The target is a transmembrane lipoprotein from Burkholderiales, or possibly one domain of it. Its binding site is a set of strands bearing aromatic and charged side chains, bordered by a short loop and a long loop at the end of the chain.

Target sequence: MKIVKTVFRLAAAALLMAGCAFTSVQPGMSRDQVLASYGKPTRVVPVGSGTRLQYSRQPAGQSVVMVDLDAADKVVAVREVMTLREFLRIEPGKWTREDVEREFGPPARVDGVASWSGDIMTYRWRENNIQDMFFWVYLDAGNRVQRTGQGMEIPGRMHLND

The starting design is a helical minibinder of 74 residues: DEKEKKIKKKIKQKMEEYELQMKWLVRKYGKKYVKKAAKIFKQFLYNFLKKEGYLKELKDVVDEAIEKLEKKFQ

Computed backbone of the complex, before any changes:
Amino acid sequence: MKIVKTVFRLAAAALLMAGCAFTSVQPGMSRDQVLASYGKPTRVVPVGSGTRLQYSRQPAGQSVVMVDLDAADKVVAVREVMTLREFLRIEPGKWTREDVEREFGPPARVDGVASWSGDIMTYRWRENNIQDMFFWVYLDAGNRVQRTGQGMEIPGRMHLND
Amino acid sequence: DEKEKKIKKKIKQKMEEYELQMKWLVRKYGKKYVKKAAKIFKQFLYNFLKKEGYLKELKDVVDEAIEKLEKKFQ
């Protein structure tokens, strides 16, 4: 068994722990190989001199995978972004809706409530592979992030035992 | 006092979140779980107030807020 194949299988297993399928995309792959494995992305956006391919399962699912390509169209990163660690990168007062959508993709929904004058972006995620969660991004009238929040999705798994 | 004011502000923020959750729940399942969700949200707020030492002072505020939320979606 070649060392290169073992390293790729270990990297693929790590990506599967982030919610990807066994045919996971790996660093060094070309854009064409990514499209062959994952299909058409939900959205394609520029990031620096490179490109981000967004693979969103929202709103029905709880996963969004970002495939970052460098200027030579080679994969440099593959990340599941529906995690608390990723959400904590959002900087209230600094980020806009455009920044959130570049980093997390389109939201599952955009809503309003009577007590808040701006739009509220909703993402679905799962904490520790157990608890169904929402993450909310509260925007002001100029589409700038003012705050974020999270909460359990009800009825999640608890419904089955009621 | 200043602590009570902060706790009331936190309740208001939690009620915004519960309204968003109720909207999602009703869209996905209809009104089937509105009463159960309201009961769960109320218990979350009671536990929060117990931890802060303000349950006795603010129980009526929570009860009224949850009742209004439930009625909005019934």

All structures and outcomes here are computed predictions, untested by experiment. Each mutant is made from the current lead, the best design so far, and compared with it.

Q: Binder E19 and L20, on the first helix, both touch target V113, and L20 also meets target I120 and W136. Would E19V with L20K strengthen the grip?

A: No, the predicted grip is far weaker, and the start remains the lead. The mutant has no reliable bound pose. Placing a charged lysine in a hydrophobic patch is a likely cause, though the substitutions are not separated.

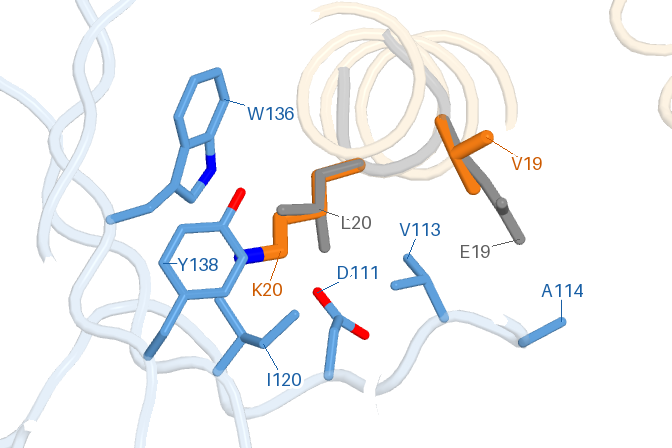
L20K and E19V overlaid on the lead's pose, with old side chains gray, new ones orange, and target residues including V113, I120 and W136 blue. Dashes in these pictures mark polar contacts in a single prediction; only those that persist from model to model count as bonds in the text.

Q: Binder E19 rests on target V113, and binder L25 on target P155. True or false: E19V with L25V would favor binding.

A: False; the pair is predicted to disfavor binding and is dropped. V19 keeps target V113, while V25 shifts to target I154. Valine is a poor helix former, so two of them may unsettle this helix.

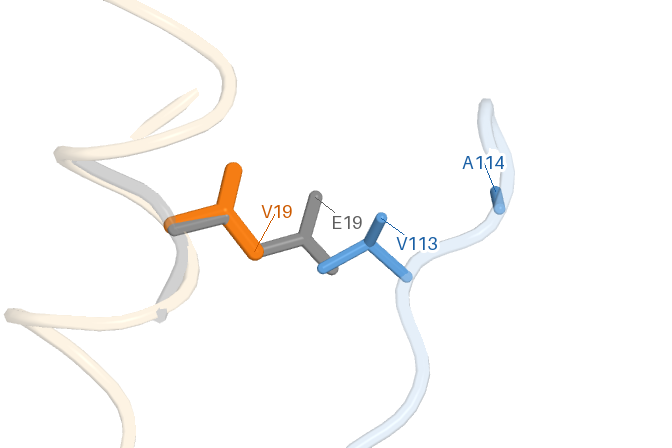
E19V beside target V113 and A114.

Q: On the second helix, binder K36 forms a salt bridge with target D162, and binder F44 touches target M152. K36N with F44Y: good idea or bad idea?

A: Neither, really. Predicted binding holds steady, and the lead stays. N36 only grazes target L160, and Y44 only grazes target M152, suggesting that the original contacts contribute little.

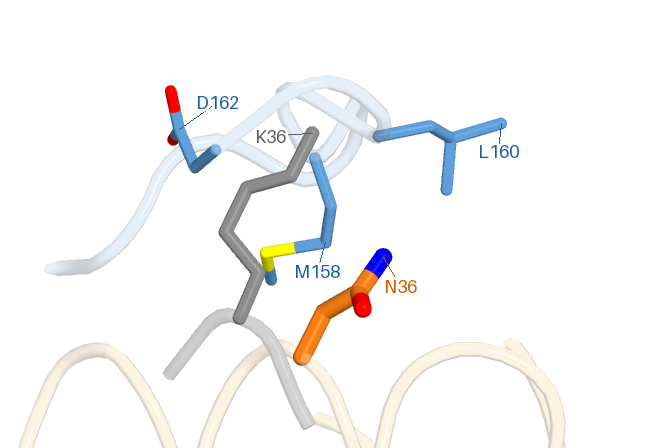
K36N near target M158, L160 and D162.

Q: Binder Y33 lies against target P155 and hydrogen bonds to target H159, while binder I40 touches target I154. Does a Y33K, I40V mutant bind better or worse than the current lead?

A: Neither, it is predicted to be about the same and is not kept. K33 hydrogen bonds to the backbone of target G156, and V40 meets target M158. This loop seems able to accommodate different partners.

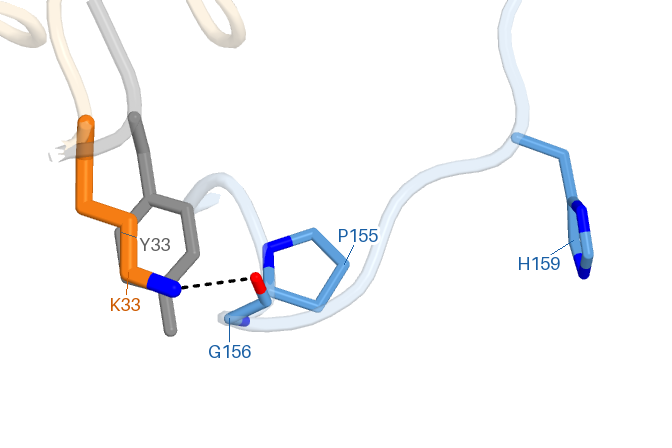
Y33K with target P155, G156 and H159.

Q: Binder L20 sits among target V113, I120 and W136. Would L20Y alone tighten the binder's hold?

A: No, it greatly weakens the modelled hold, so leucine stays. No dependable pose emerges. The patch probably lacks room for a rigid ring with a polar tip.

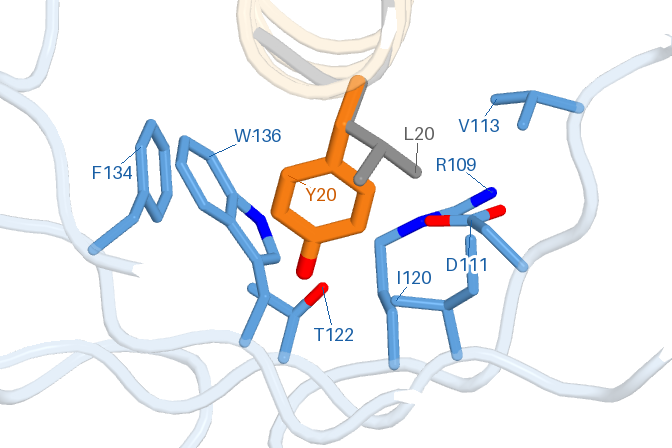
L20Y overlaid on the lead's pose, near target V113, I120, T122 and W136.

Q: Binder L20 occupies that same patch, and binder I40 leans on target I154. True or false: L20M with I40T would favor binding.

A: False; computed binding falls, and neither is kept. M20 reaches target D111, I120, W136 and Y138 but leaves V113, and T40 meets target M158. Flexible methionine may fit less snugly than leucine, although the polar threonine could share the blame.

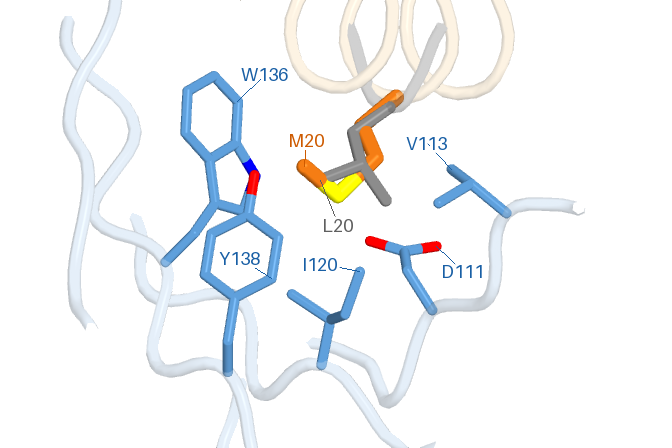
L20M among target D111, V113, I120, W136 and Y138.

Q: Binder E17 touches target W136, and binder R27 lies against the similarly charged target R109. Is E17L with R27E a good or bad idea for binding?

A: Bad idea; predicted binding drops sharply, and the lead is unchanged. L17 touches target W136 and Y138, and E27 forms a salt bridge with target R109, while binder F41 loses target I154. These mostly attractive contacts do not explain the drop.

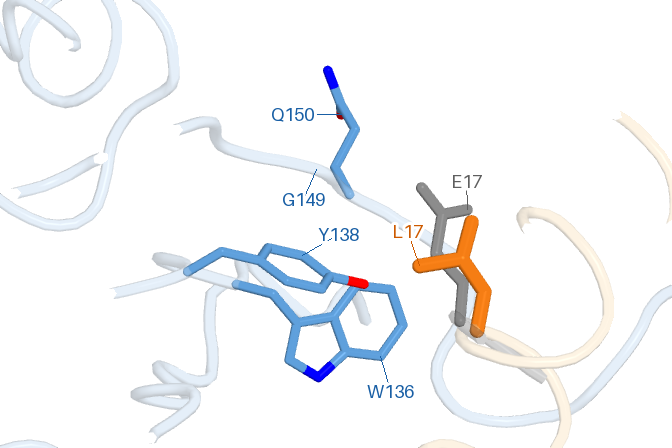
E17L beside target W136, Y138, G149 and Q150.

Q: Binder E16 touches target V113, hydrogen bonds to target S115 and pairs with target R147. Binder K36 pairs with target D162. If you ordered E16T with K36V, should you expect better or worse binding?

A: Neither, the prediction is about the same, so the lead stands. T16 keeps the hydrogen bond to target S115, V36 has no lasting contact, and both salt bridges disappear. A small polar residue at 16 may be enough in this design.

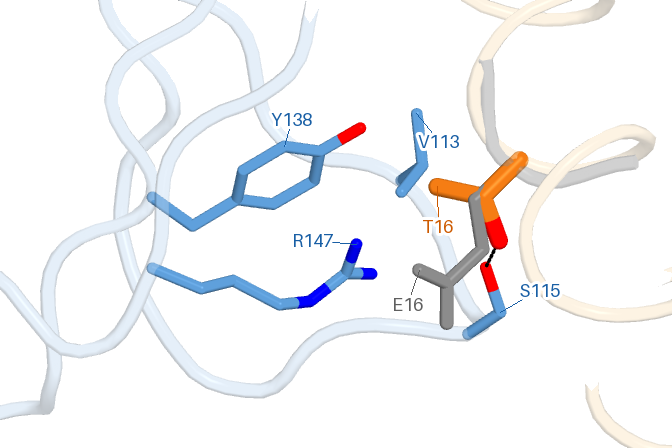
E16T with target V113, S115, Y138 and R147.

Q: Binder E16 engages target V113, S115 and R147, while binder Q21 lies on target F134 and W136. Would E16D with Q21S strengthen the grip?

A: Yes, predicted binding strengthens, and this mutant becomes the current lead. D16 keeps the hydrogen bond and salt bridge and adds contact with target Y138. S21 just brushes target F134, W136 and M152. Shorter side chains may let the helix settle closer, but neither substitution can be credited alone.

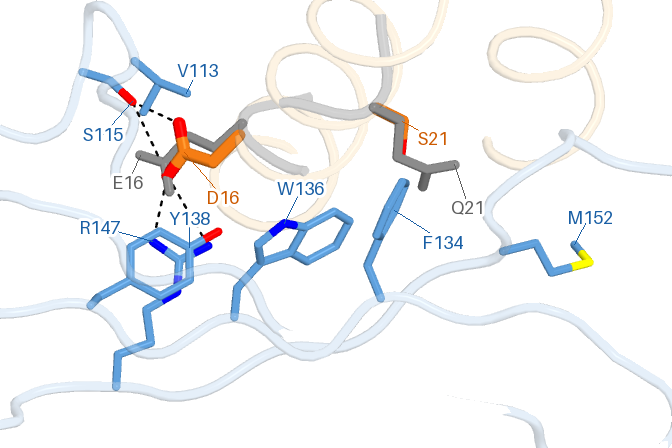
E16D and Q21S with target S115, F134, W136, Y138, R147 and M152.

Q: Binder E17 rests against target W136. True or false: relative to the current lead, E17N would favor binding.

A: True, as modelled, and E17N joins the lead. N17 keeps target W136 and adds hydrogen bonding to target Y138. Binder L20 now reaches that tyrosine too, and binder K23 gains a salt bridge with target D111. A short, neutral amide probably suits this aromatic surface better than a carboxylate, while offering hydrogen bonds that a leucine side chain cannot.

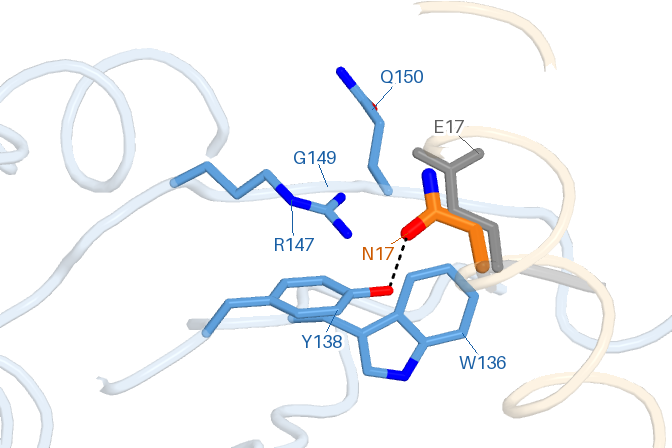
E17N near target W136, Y138 and R147.

Q: Binder I66, on the third helix, makes no lasting contact with the target. I66M: good idea or bad idea?

A: Neither, really. Computed binding holds steady, and isoleucine stays. M66 is also away from the interface, which likely explains the indifference.

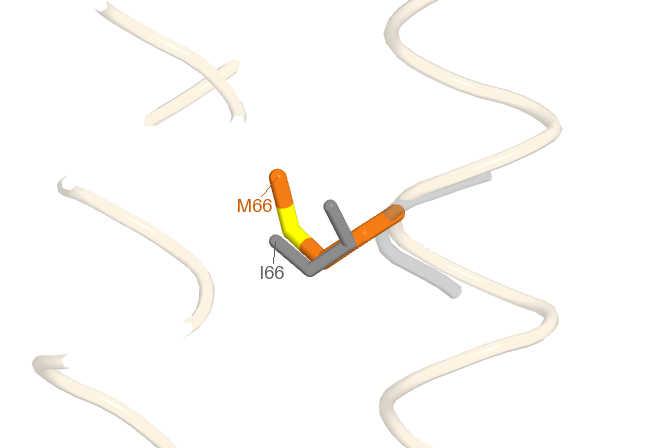
I66M, with no target residue near enough to draw.

Q: Binder D16 touches target V113 and Y138 and bonds with target S115 and R147. Binder K36 now rests on target M158. Does D16L with K36R bind better or worse?

A: Worse; predicted binding drops steeply, and the pair is discarded. L16 touches target S115 and Y138 but loses the hydrogen bond and salt bridge. R36 gains bonds to target D162 and the backbone of target H159. Since earlier mutants tolerate changes at 36, lost polarity at 16 is the likelier cause.

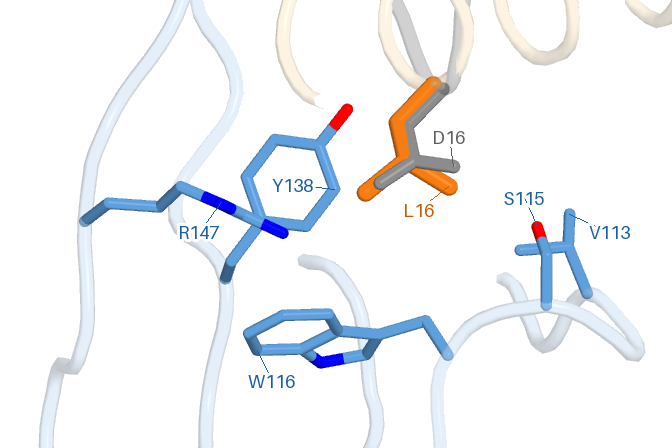
D16L among target V113, S115, Y138 and R147.

Q: Binder F41 lies against target P155. Would F41M strengthen the binder's grip?

A: No, modelled binding stays roughly where it is, and the lead keeps phenylalanine. M41 finds no steady partner, and binder L20 loses touch with target Y138. The ring's contact with the loop appears dispensable.

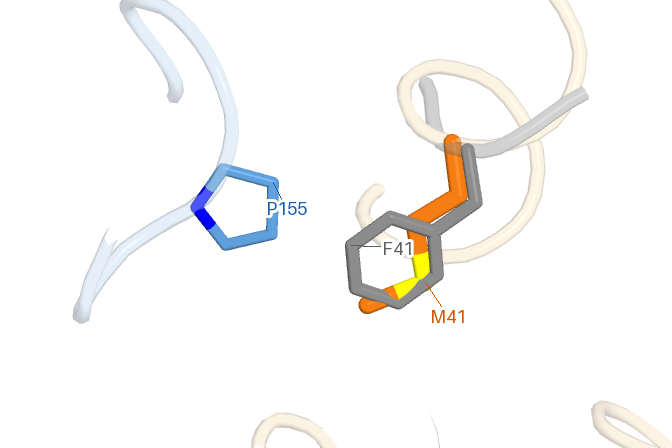
F41M beside target P155.

Q: Binder K35 has no regular target partner, and binder K36 touches target M158. True or false: K35P with K36E would favor binding.

A: False; predicted binding is essentially unaffected, and neither is adopted. P35 stays off the target, and E36 still touches target M158, so charge seems to matter little here. Proline may be tolerated because it falls near the start of the helix.

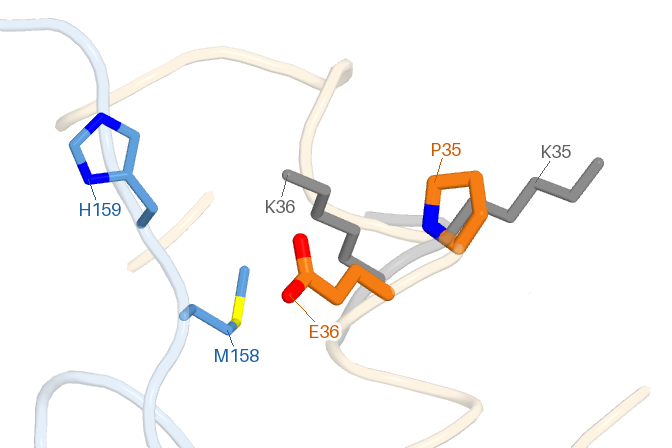
K36E and K35P near target M158 and H159.

Q: Binder E19 touches target V113 and hydrogen bonds to the backbone of target A114. Binder S21 does likewise with target W136 and M152. Is E19W with S21F a good or bad idea?

A: Bad idea; expected affinity falls a long way, and the lead holds. The mutant cannot be placed on the target with confidence. Large rings replacing polar side chains may crowd the interface, and either could be responsible.

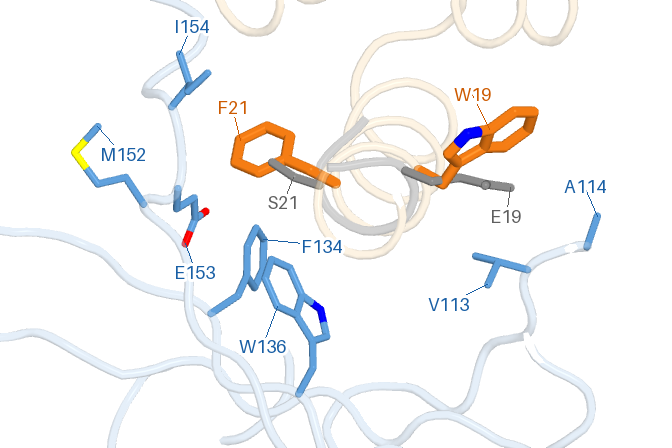
S21F and E19W with target V113, A114, F134, W136 and M152.

Q: Binder S21 meets target W136 and M152, while binder Y33 touches target M158 and L160 and hydrogen bonds to the latter's backbone. Would S21F with Y33F bind better or worse than the current lead?

A: Much worse in the prediction, so it is set aside. F21 moves to target F134, E153 and I154, and F33 keeps target L160 without the hydrogen bond. Binder K23 loses its salt bridge, and binder I40 and F41 leave target P155. Both mutants containing S21F fare badly, which points to bulk at 21, though neither isolates it.

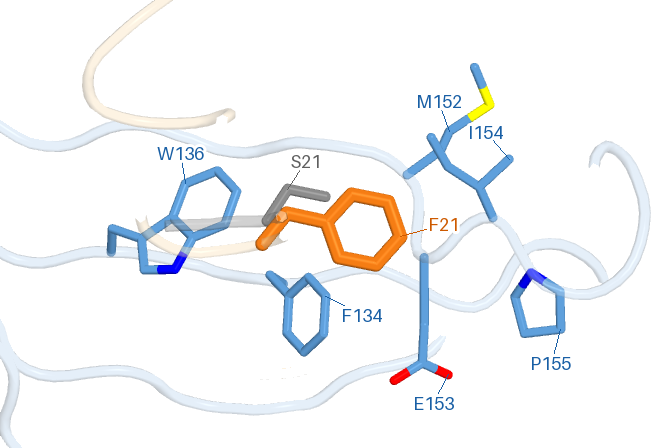
S21F among target F134, W136, M152, E153 and I154.

Q: Binder L20 now contacts target D111, V113, I120, W136 and Y138. Would L20Y strengthen the grip in this setting?

A: No, the predicted grip is again far weaker, and leucine stays. Once more there is no trustworthy pose. The same result in two backgrounds suggests that tyrosine fits the patch itself poorly.

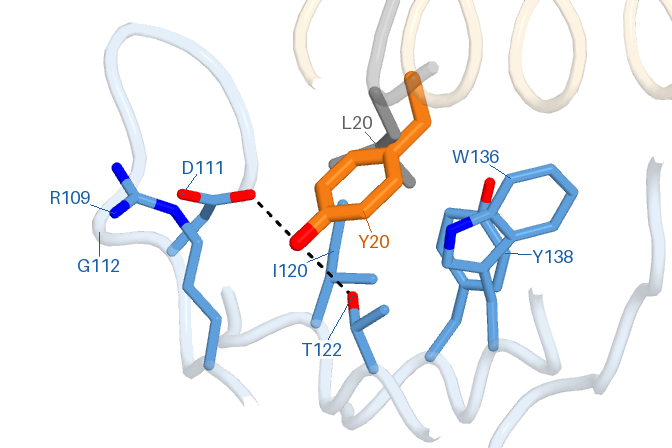
L20Y near target D111, I120, T122, W136 and Y138.

The best design carries E16D, E17N and Q21S, and is predicted to bind far better than the start, with a confidently modelled interface: DEKEKKIKKKIKQKMDNYELSMKWLVRKYGKKYVKKAAKIFKQFLYNFLKKEGYLKELKDVVDEAIEKLEKKFQ

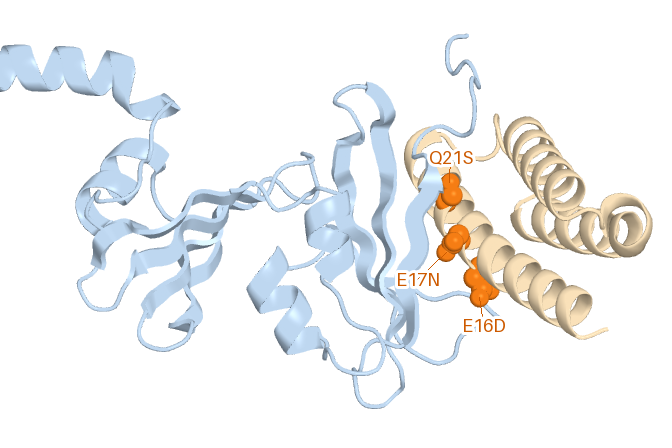
The final complex, with the target pale blue, the binder pale orange, and the side chains of E16D, E17N and Q21S as orange spheres.

The predictions favor a binder whose first helix carries the interface, with leucine at 20 against target V113, I120 and W136 and short polar residues around it. Aspartate at 16 reaches target S115 and R147, asparagine at 17 hydrogen bonds to target Y138, and serine at 21 fits beside target W136 and M152. Binder positions 33, 36, 41 and 44, near the target's long loop, appear more forgiving.

The predictions argue most clearly against tyrosine at 20. On the evidence of paired substitutions, they also discourage lysine or methionine there, leucine at 16 or 17, and phenylalanine at 21. An added salt bridge at the edge of the site is no assurance of better predicted binding; the close fit of the first helix seems to matter more.